Scientist: The target is glutaredoxin from a Deltaproteobacteria bacterium, with sequence MARVTMYTTTVCPFCMQAKRLLRERGISYEEINVETDASLRDEMISRAAGRRTVPQIFIDDAHVGGYVELRALADRGGLAHLP

The starting minibinder is DEVEELFDEIKKEMEDFSEDFKEELESLLEMARQIIEKGLTPEQVKESFKNFWEEIKEQGLSDEELRRFKRVFERFFRLLMSIIRRRRRRRRRR

Computed backbone of the complex, before any changes:
């Protein structure tokens, strides 16, 4: 079963938009707030090929990117198969 | 209130921007509301604004559009910092 993972911070407008996009489509996701543990931000940066901004979104182990990339993927119907 | 009034001015100044950008601009108001509601520290506010700026720079704005937005973005940032500093000084915490 494919899993969507999103790295966030507590106040993050693009994170809120990404969450709305997923929620509108009924797609569940795991949220990892990088403010809770400094090692989580390092983990995000490593998985995201050096990107330091939030959100960073993954489908299983595949890096989608941030909100712009998620929006583009959704517009192409690339999220239609997620549970 | 003063956040919504400044935001309305910003919307008028940015009226000629793309619809995609205007959607992202609306999220700036939501960010401000969350900052105030949750009582973020000045450092957290700086981080939120820095992250927003870095993300918006990736949206393909022209140099002129970035210059115009940066001016109003900085005004908005200064307003939020002022509000947060006033609220933190009035609190009896610790």
């Amino acid at each position: 079963m494919a899993r969507v993972t999103m790295y966030t911070t507590t106040v993050c407008p693009f994170c809120m938009q990404a969450k709305r996009l997923l929620r509108e489509r009924g797609i569940s996701y795991e949220e990892i707030n990088v403010e809770t543990d400094a090692s989580l931000r390092d983990e995000m940066i490593s998985r995201a090929a050096g990107r330091r901004t939030v959100p960073q979104i993954f489908i299983d182990d595949a890096h989608v990117g941030g909100y712009v990339e998620l929006r583009a993927l959704a517009d192409r119907g690339g999220l239609a198969h997620l549970p | 209130d003063e956040v919504e009034e400044l935001f309305d001015e910003i919307k008028k100044e940015m009226e000629d921007f793309s619809e995609d950008f205007k959607e992202e601009l609306e999220s700036l108001l939501e960010m401000a509301r969350q900052i105030i509601e949750k009582g973020l520290t000045p450092e957290q506010v700086k981080e939120s604004f820095k992250n927003f700026w870095e993300e918006i720079k990736e949206q393909g704005l022209s140099d002129e559009e970035l210059r115009r937005f940066k001016r109003v973005f900085e005004r908005f940032f200064r307003l939020l910092m002022s509000i947060i500093r006033r609220r933190r000084r009035r609190r009896r915490r610790r």

Colleague: Every structure and outcome here is a computed prediction, not an assay result.

Scientist: Binder Asn51 rests against target Thr53 and hydrogen-bonds to the Val54 backbone. True or false: Asn51→Asp is predicted to favor binding.

Colleague: False; it is predicted to disfavor binding, and the start remains our reference. No reliable bound arrangement emerges. Aspartate cannot donate a hydrogen bond, and its charge may be costly against the target backbone.

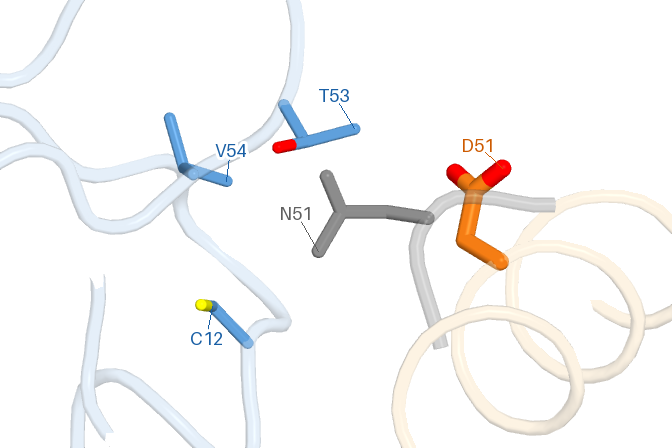
Asn51→Asp near target Cys12, Thr53 and Val54, with the old side chain gray, the new one orange and target residues blue. Only one of the repeated predictions is pictured each time, with dashes for its possible hydrogen bonds; a bond that most other predictions lack is treated as absent in the text.

Scientist: Binder Ser48 hydrogen-bonds to target Val11's backbone, Glu55 contacts target Phe14 and hydrogen-bonds to Thr53, and Ile56 grazes Phe14. Does Ser48→Ala + Glu55→Gln + Ile56→Val strengthen the modelled hold?

Colleague: No, it stays roughly level, so we keep the reference. Ala48 loses its hydrogen bond, Gln55 bonds to the target's Val54 backbone instead, and Val56 settles against Phe14. Gains and losses may cancel.

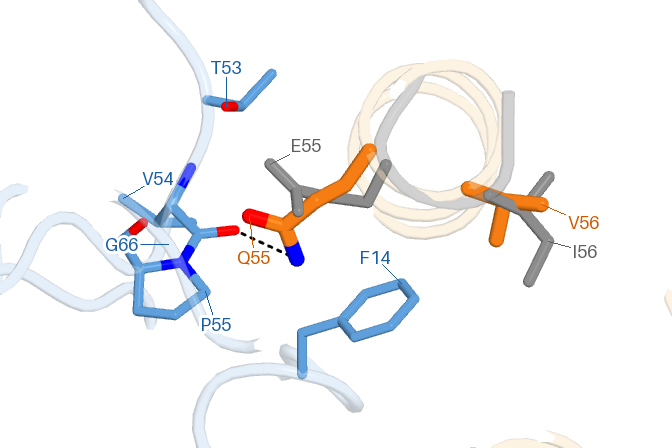
Glu55→Gln and Ile56→Val near target Phe14, Thr53 and Val54.

Scientist: Binder Met31, in the second helix, lies against target Pro13. Should I expect Met31→Ile to boost binding?

Colleague: No, expect a decline, with the binder's placement now uncertain. Isoleucine branches near the backbone and probably cannot follow the proline ring as flexible methionine does.

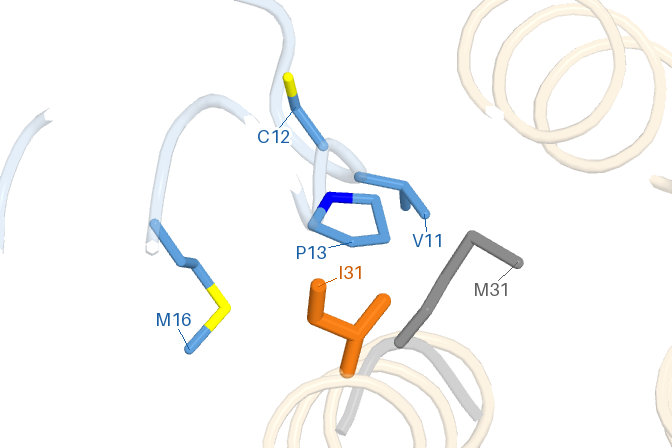
Met31→Ile near target Val11, Pro13 and Met16.

Scientist: Ile36, in the same helix, has no consistent target contact. How would Ile36→Val change the interaction?

Colleague: It likely wouldn't, by the predictions, so it isn't kept. Val36 also stays clear of the target. Elsewhere, binder Ile56 and Gln59 meet target Phe14, while binder Glu24 loses its hydrogen bond to target Gln17.

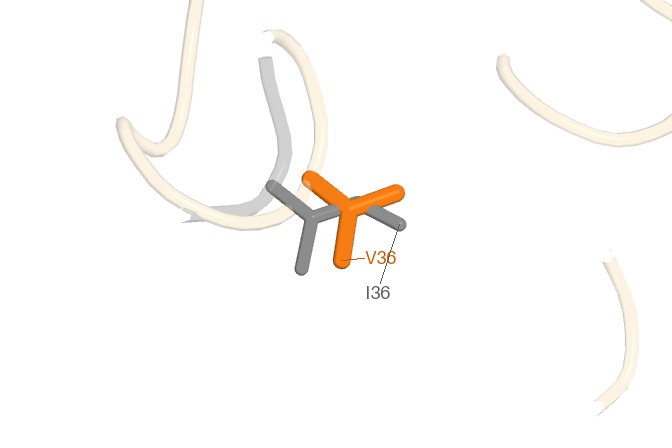
Ile36→Val, with no target residue close enough to draw.

Scientist: Back to binder Asn51 and its hydrogen bond to target Val54. True or false: Asn51→Leu would favor binding in the model.

Colleague: False; predicted binding weakens, and the complex no longer comes together convincingly. Leucine cannot hydrogen-bond through its side chain. Together with the aspartate result, that suggests this spot prefers an uncharged polar group.

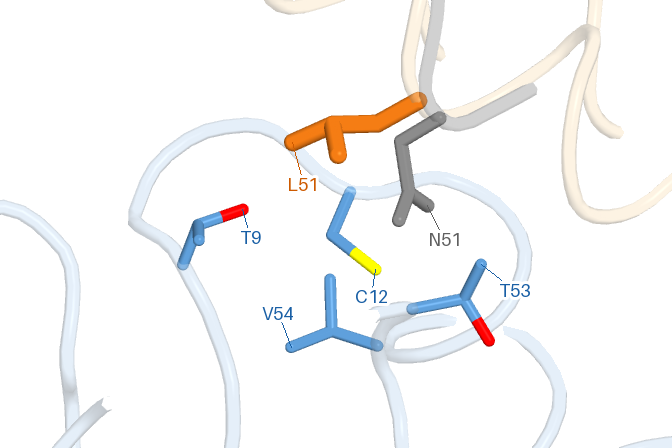
Asn51→Leu near target Thr9, Thr53 and Val54.

Scientist: Leu29, in the binder's second helix, makes no lasting target contact. Does Leu29→His strengthen the computed hold?

Colleague: Yes, predicted binding strengthens, and this mutant becomes the reference. His29 doesn't engage the target either. The shifts elsewhere match those seen with Ile36→Val, so the contacts don't explain the gain.

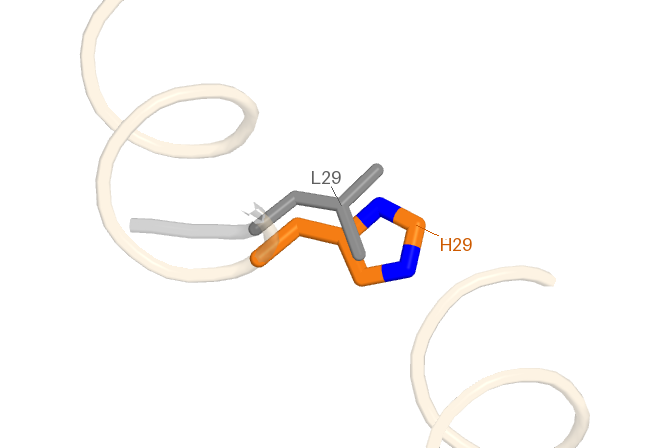
Leu29→His, with no target residue within drawing range.

Scientist: Binder Glu24 and Glu55 both touch target Phe14, Glu55 hydrogen-bonds to Thr53, and Lys38 brushes target Thr10 and Val11. Should I expect a boost from Glu24→Asp + Lys38→Arg + Glu55→Ala?

Colleague: No, expect a decline, with no dependable docking. Alanine removes the polar reach of position 55, a plausible cause, but the mutations aren't separated.

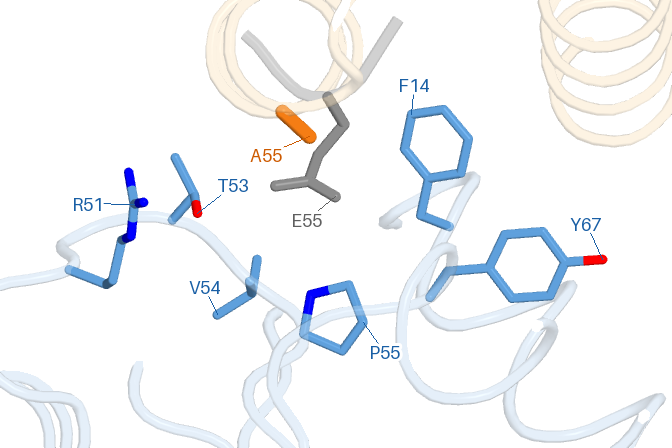
Glu55→Ala near target Phe14, Thr53 and Tyr67.

Scientist: How would Glu24→Met alone change the interaction, given that glutamate's contact with target Phe14?

Colleague: Predicted binding hardly moves, and the reference stands. Met24 keeps no regular target contact, while binder Glu47 gains a salt bridge to target Arg41. The contact from position 24 seems dispensable.

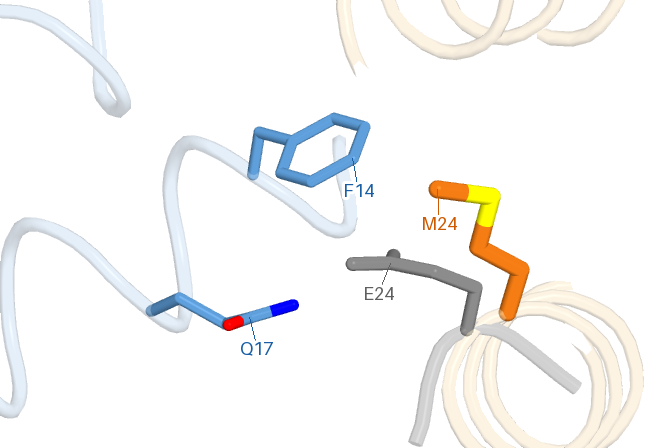
Glu24→Met near target Phe14 and Gln17.

Scientist: Binder Leu40, in a loop, leans on target Val11. Glu55 and Ile56 meet target Phe14, with Glu55 also bonded to Thr53. True or false: Leu40→Phe + Glu55→Lys + Ile56→Phe is predicted to favor binding.

Colleague: False; it is predicted to disfavor binding strongly, leaving no credible complex. The aromatic rings may crowd Val11 and Phe14, and lysine reverses the charge at 55. Any of these could be responsible.

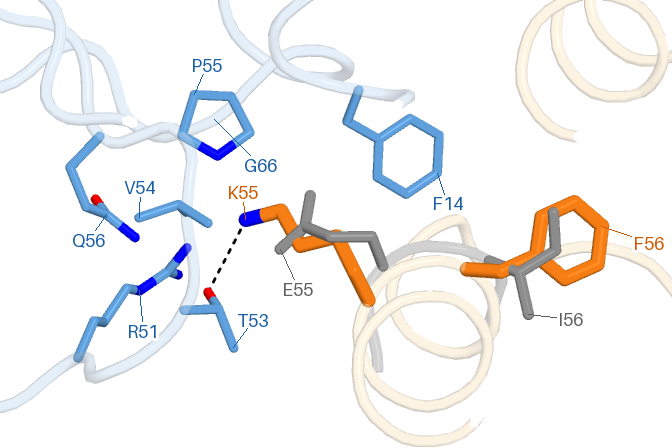
Glu55→Lys and Ile56→Phe near target Phe14, Thr53 and Val54.

Scientist: Glu58, in the binder's third helix, forms a salt bridge with target Arg51 but also sits near target Glu69. Does Glu58→Lys strengthen the modelled hold?

Colleague: Yes, predicted binding strengthens greatly, giving a new reference. Lys58 pairs with Glu69 and lies along target Val68. Binder Glu55 trades its hydrogen bond with target Thr53 for one to the Tyr67 backbone. Turning repulsion into attraction at Glu69 apparently outweighs losing the Arg51 bridge.

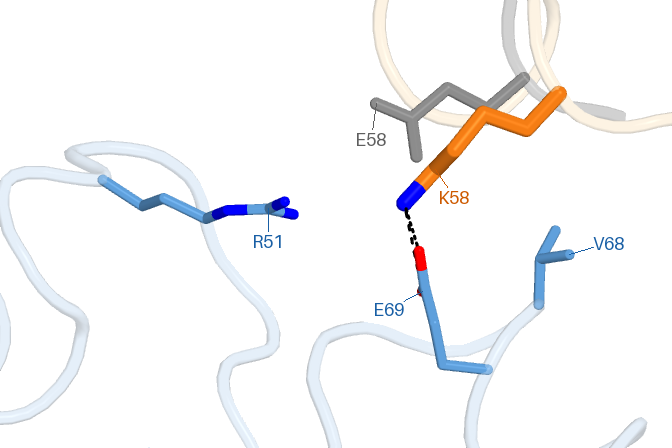
Glu58→Lys near target Arg51, Val68 and Glu69.

Scientist: Binder Gln44, earlier in that helix, hydrogen-bonds to target Glu35. Should I expect Gln44→Arg to boost binding?

Colleague: No, expect a decline, so Gln44 stays. Arg44 does form a salt bridge with Glu35, but binder Glu47 loses its bridge to target Arg41, and binder Ser48 its bond to the Val11 backbone. The longer side chain may gain its partner at its neighbors' expense.

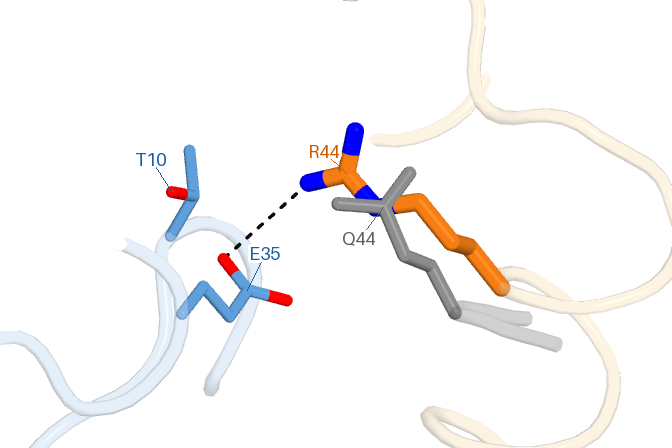
Gln44→Arg near target Thr10 and Glu35.

Scientist: Binder Ile35 and Leu40 nestle against target Val11, and Ser48 bonds to its backbone. How would Ile35→Thr + Leu40→Ala + Ser48→Asn change the interaction?

Colleague: It would weaken it sharply in the prediction, with no settled binding position. Together, these mutations probably strip nonpolar cover from Val11 and disturb the hydrogen bond beside it.

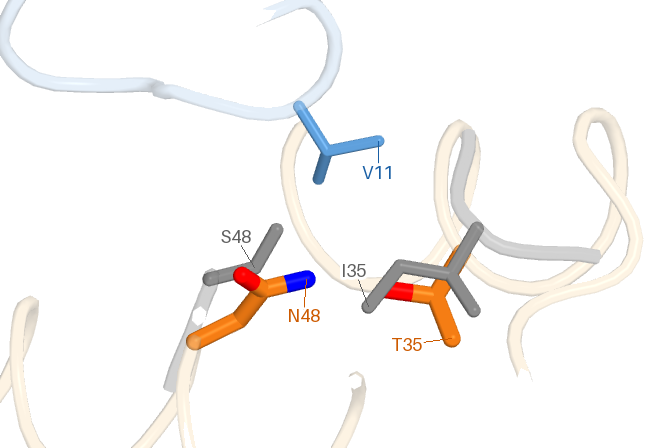
Ser48→Asn and Ile35→Thr near target Val11.

Scientist: Lys46, in the binder's third helix, has no persistent target contact. True or false: Lys46→Glu would favor computed binding.

Colleague: False; it is predicted to disfavor binding. Glu46 doesn't engage the target either, so the contacts offer no explanation. Reversing the charge might affect the binder's own helix.

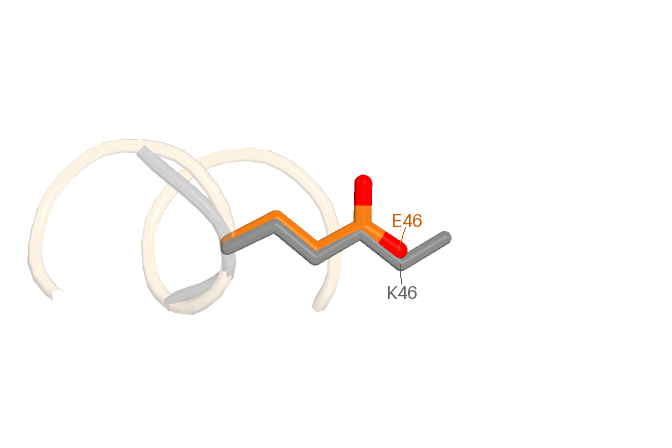
Lys46→Glu, with no target residue near enough to show.

Scientist: Binder Gln59, in the loop after that helix, touches target Phe14 and hydrogen-bonds to Arg71. Does Gln59→Glu strengthen the predicted hold?

Colleague: Yes, predicted binding strengthens, and this is now the reference. Glu59 keeps Phe14, adds target Val68 and forms a salt bridge with Arg71. Glutamate has nearly glutamine's shape, so it probably adds attraction without disturbing the fit.

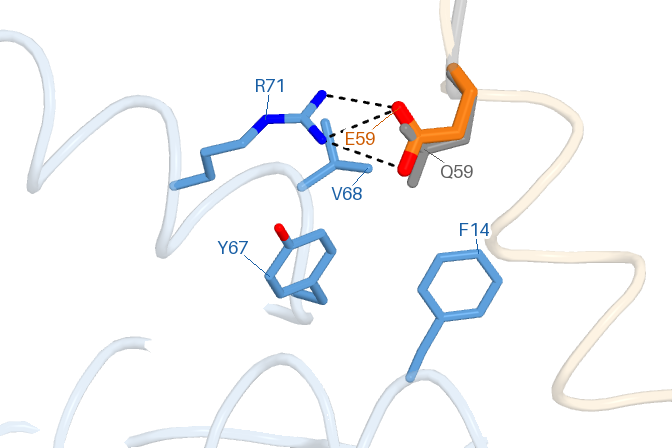
Gln59→Glu near target Phe14, Val68 and Arg71.

Scientist: Binder Ser27 skims target Pro13, Glu55 hydrogen-bonds to the backbone of target Tyr67 and Val68, and Lys58 pairs with target Glu69. Should I expect a boost from Ser27→Gly + Glu55→Pro + Lys58→Arg?

Colleague: No, expect a steep decline, and the model cannot place the binder with confidence. Glycine and proline both tend to destabilize helices, and proline cannot make glutamate's hydrogen bonds. Arginine's own effect remains unknown.

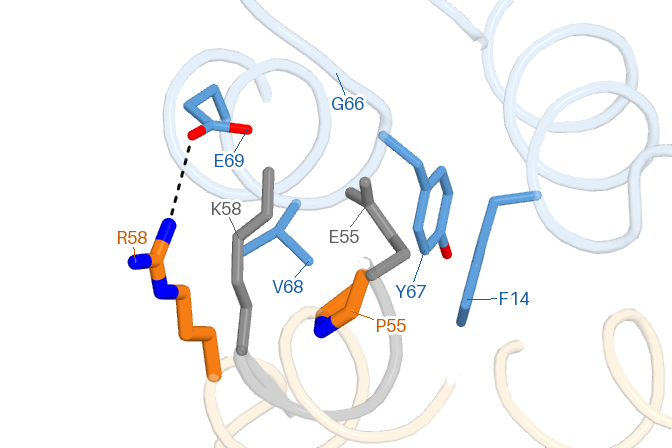
Glu55→Pro and Lys58→Arg near target Tyr67, Val68 and Glu69.

Scientist: Binder Met31 still rests on target Pro13. How would Met31→Leu change the interaction?

Colleague: It is predicted to weaken it, although Leu31 still reaches Pro13. Both branched replacements fare worse, which suggests methionine's slender chain fits this surface better.

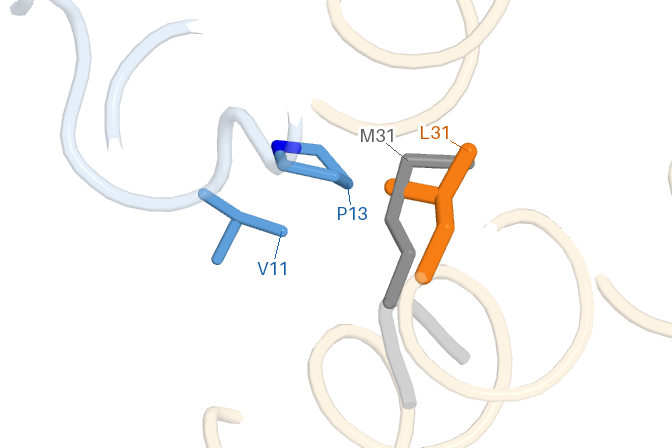
Met31→Leu near target Val11 and Pro13.

Scientist: Binder Glu23 and Arg88 have no regular target contacts, while Asn51 touches target Thr53 and Val54, bonding to the latter's backbone. True or false: Glu23→Lys + Asn51→Ser + Arg88→Asp is predicted to favor binding.

Colleague: True, and all three are carried forward. Ser51 keeps the backbone bond, consistent with a preference for uncharged polar groups there. Lys23 only grazes target Gln17, and Asp88 stays off the interface. No single mutation can take the credit.

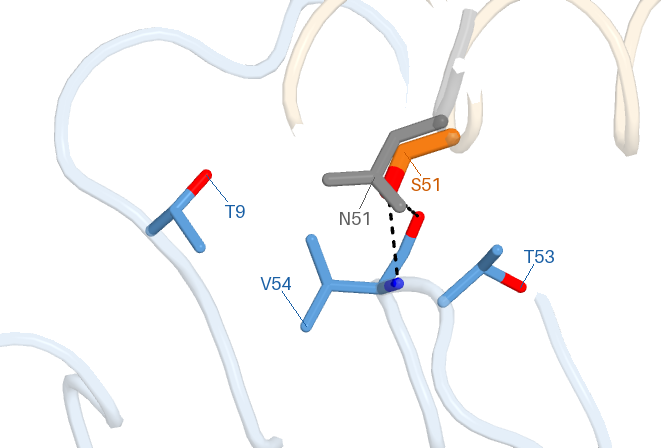
Asn51→Ser near target Thr9, Thr53 and Val54.

Scientist: Which design is best overall?

Colleague: That last mutant, carrying Glu23→Lys + Leu29→His + Asn51→Ser + Glu58→Lys + Gln59→Glu + Arg88→Asp. It is predicted to bind far better than the start, with a confidently modelled interface. Its sequence is DEVEELFDEIKKEMEDFSEDFKKELESLHEMARQIIEKGLTPEQVKESFKSFWEEIKKEGLSDEELRRFKRVFERFFRLLMSIIRRRDRRRRRR

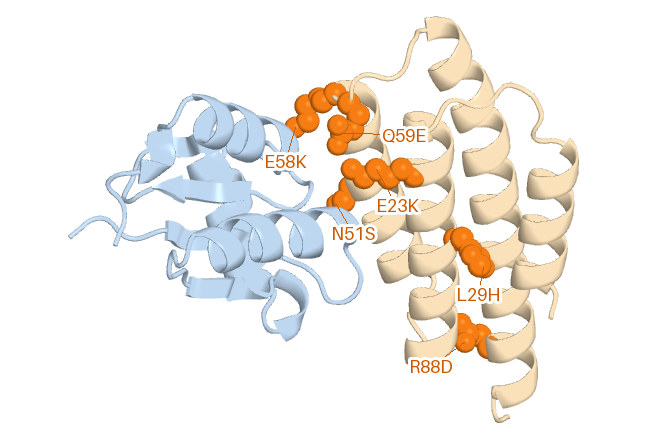
The final complex, with the target pale blue, the binder pale orange and side chains that differ from the start as orange spheres.

Scientist: So what does this target want from a binder?

Colleague: The predictions favor nonpolar cover for target Val11, Pro13 and Phe14, supplied by binder Ile35, Leu40, Met31, Phe52 and Ile56, with methionine preferred at 31. They favor hydrogen bonds to the target backbone, from serine at 48, a small uncharged polar residue at 51, and glutamate at 55, where glutamine also seems tolerated. Charges should match their partners: lysine at 58 for target Glu69, and glutamate at 59 for target Arg71. Opposite target Glu35, glutamine at 44 does better than arginine.

They disfavor aspartate or leucine at 51, isoleucine or leucine at 31, and glutamate at 46. With less certainty, since these mutations come in groups, they also argue against shrinking or enlarging the side chains around Val11, and against alanine, lysine or proline at 55.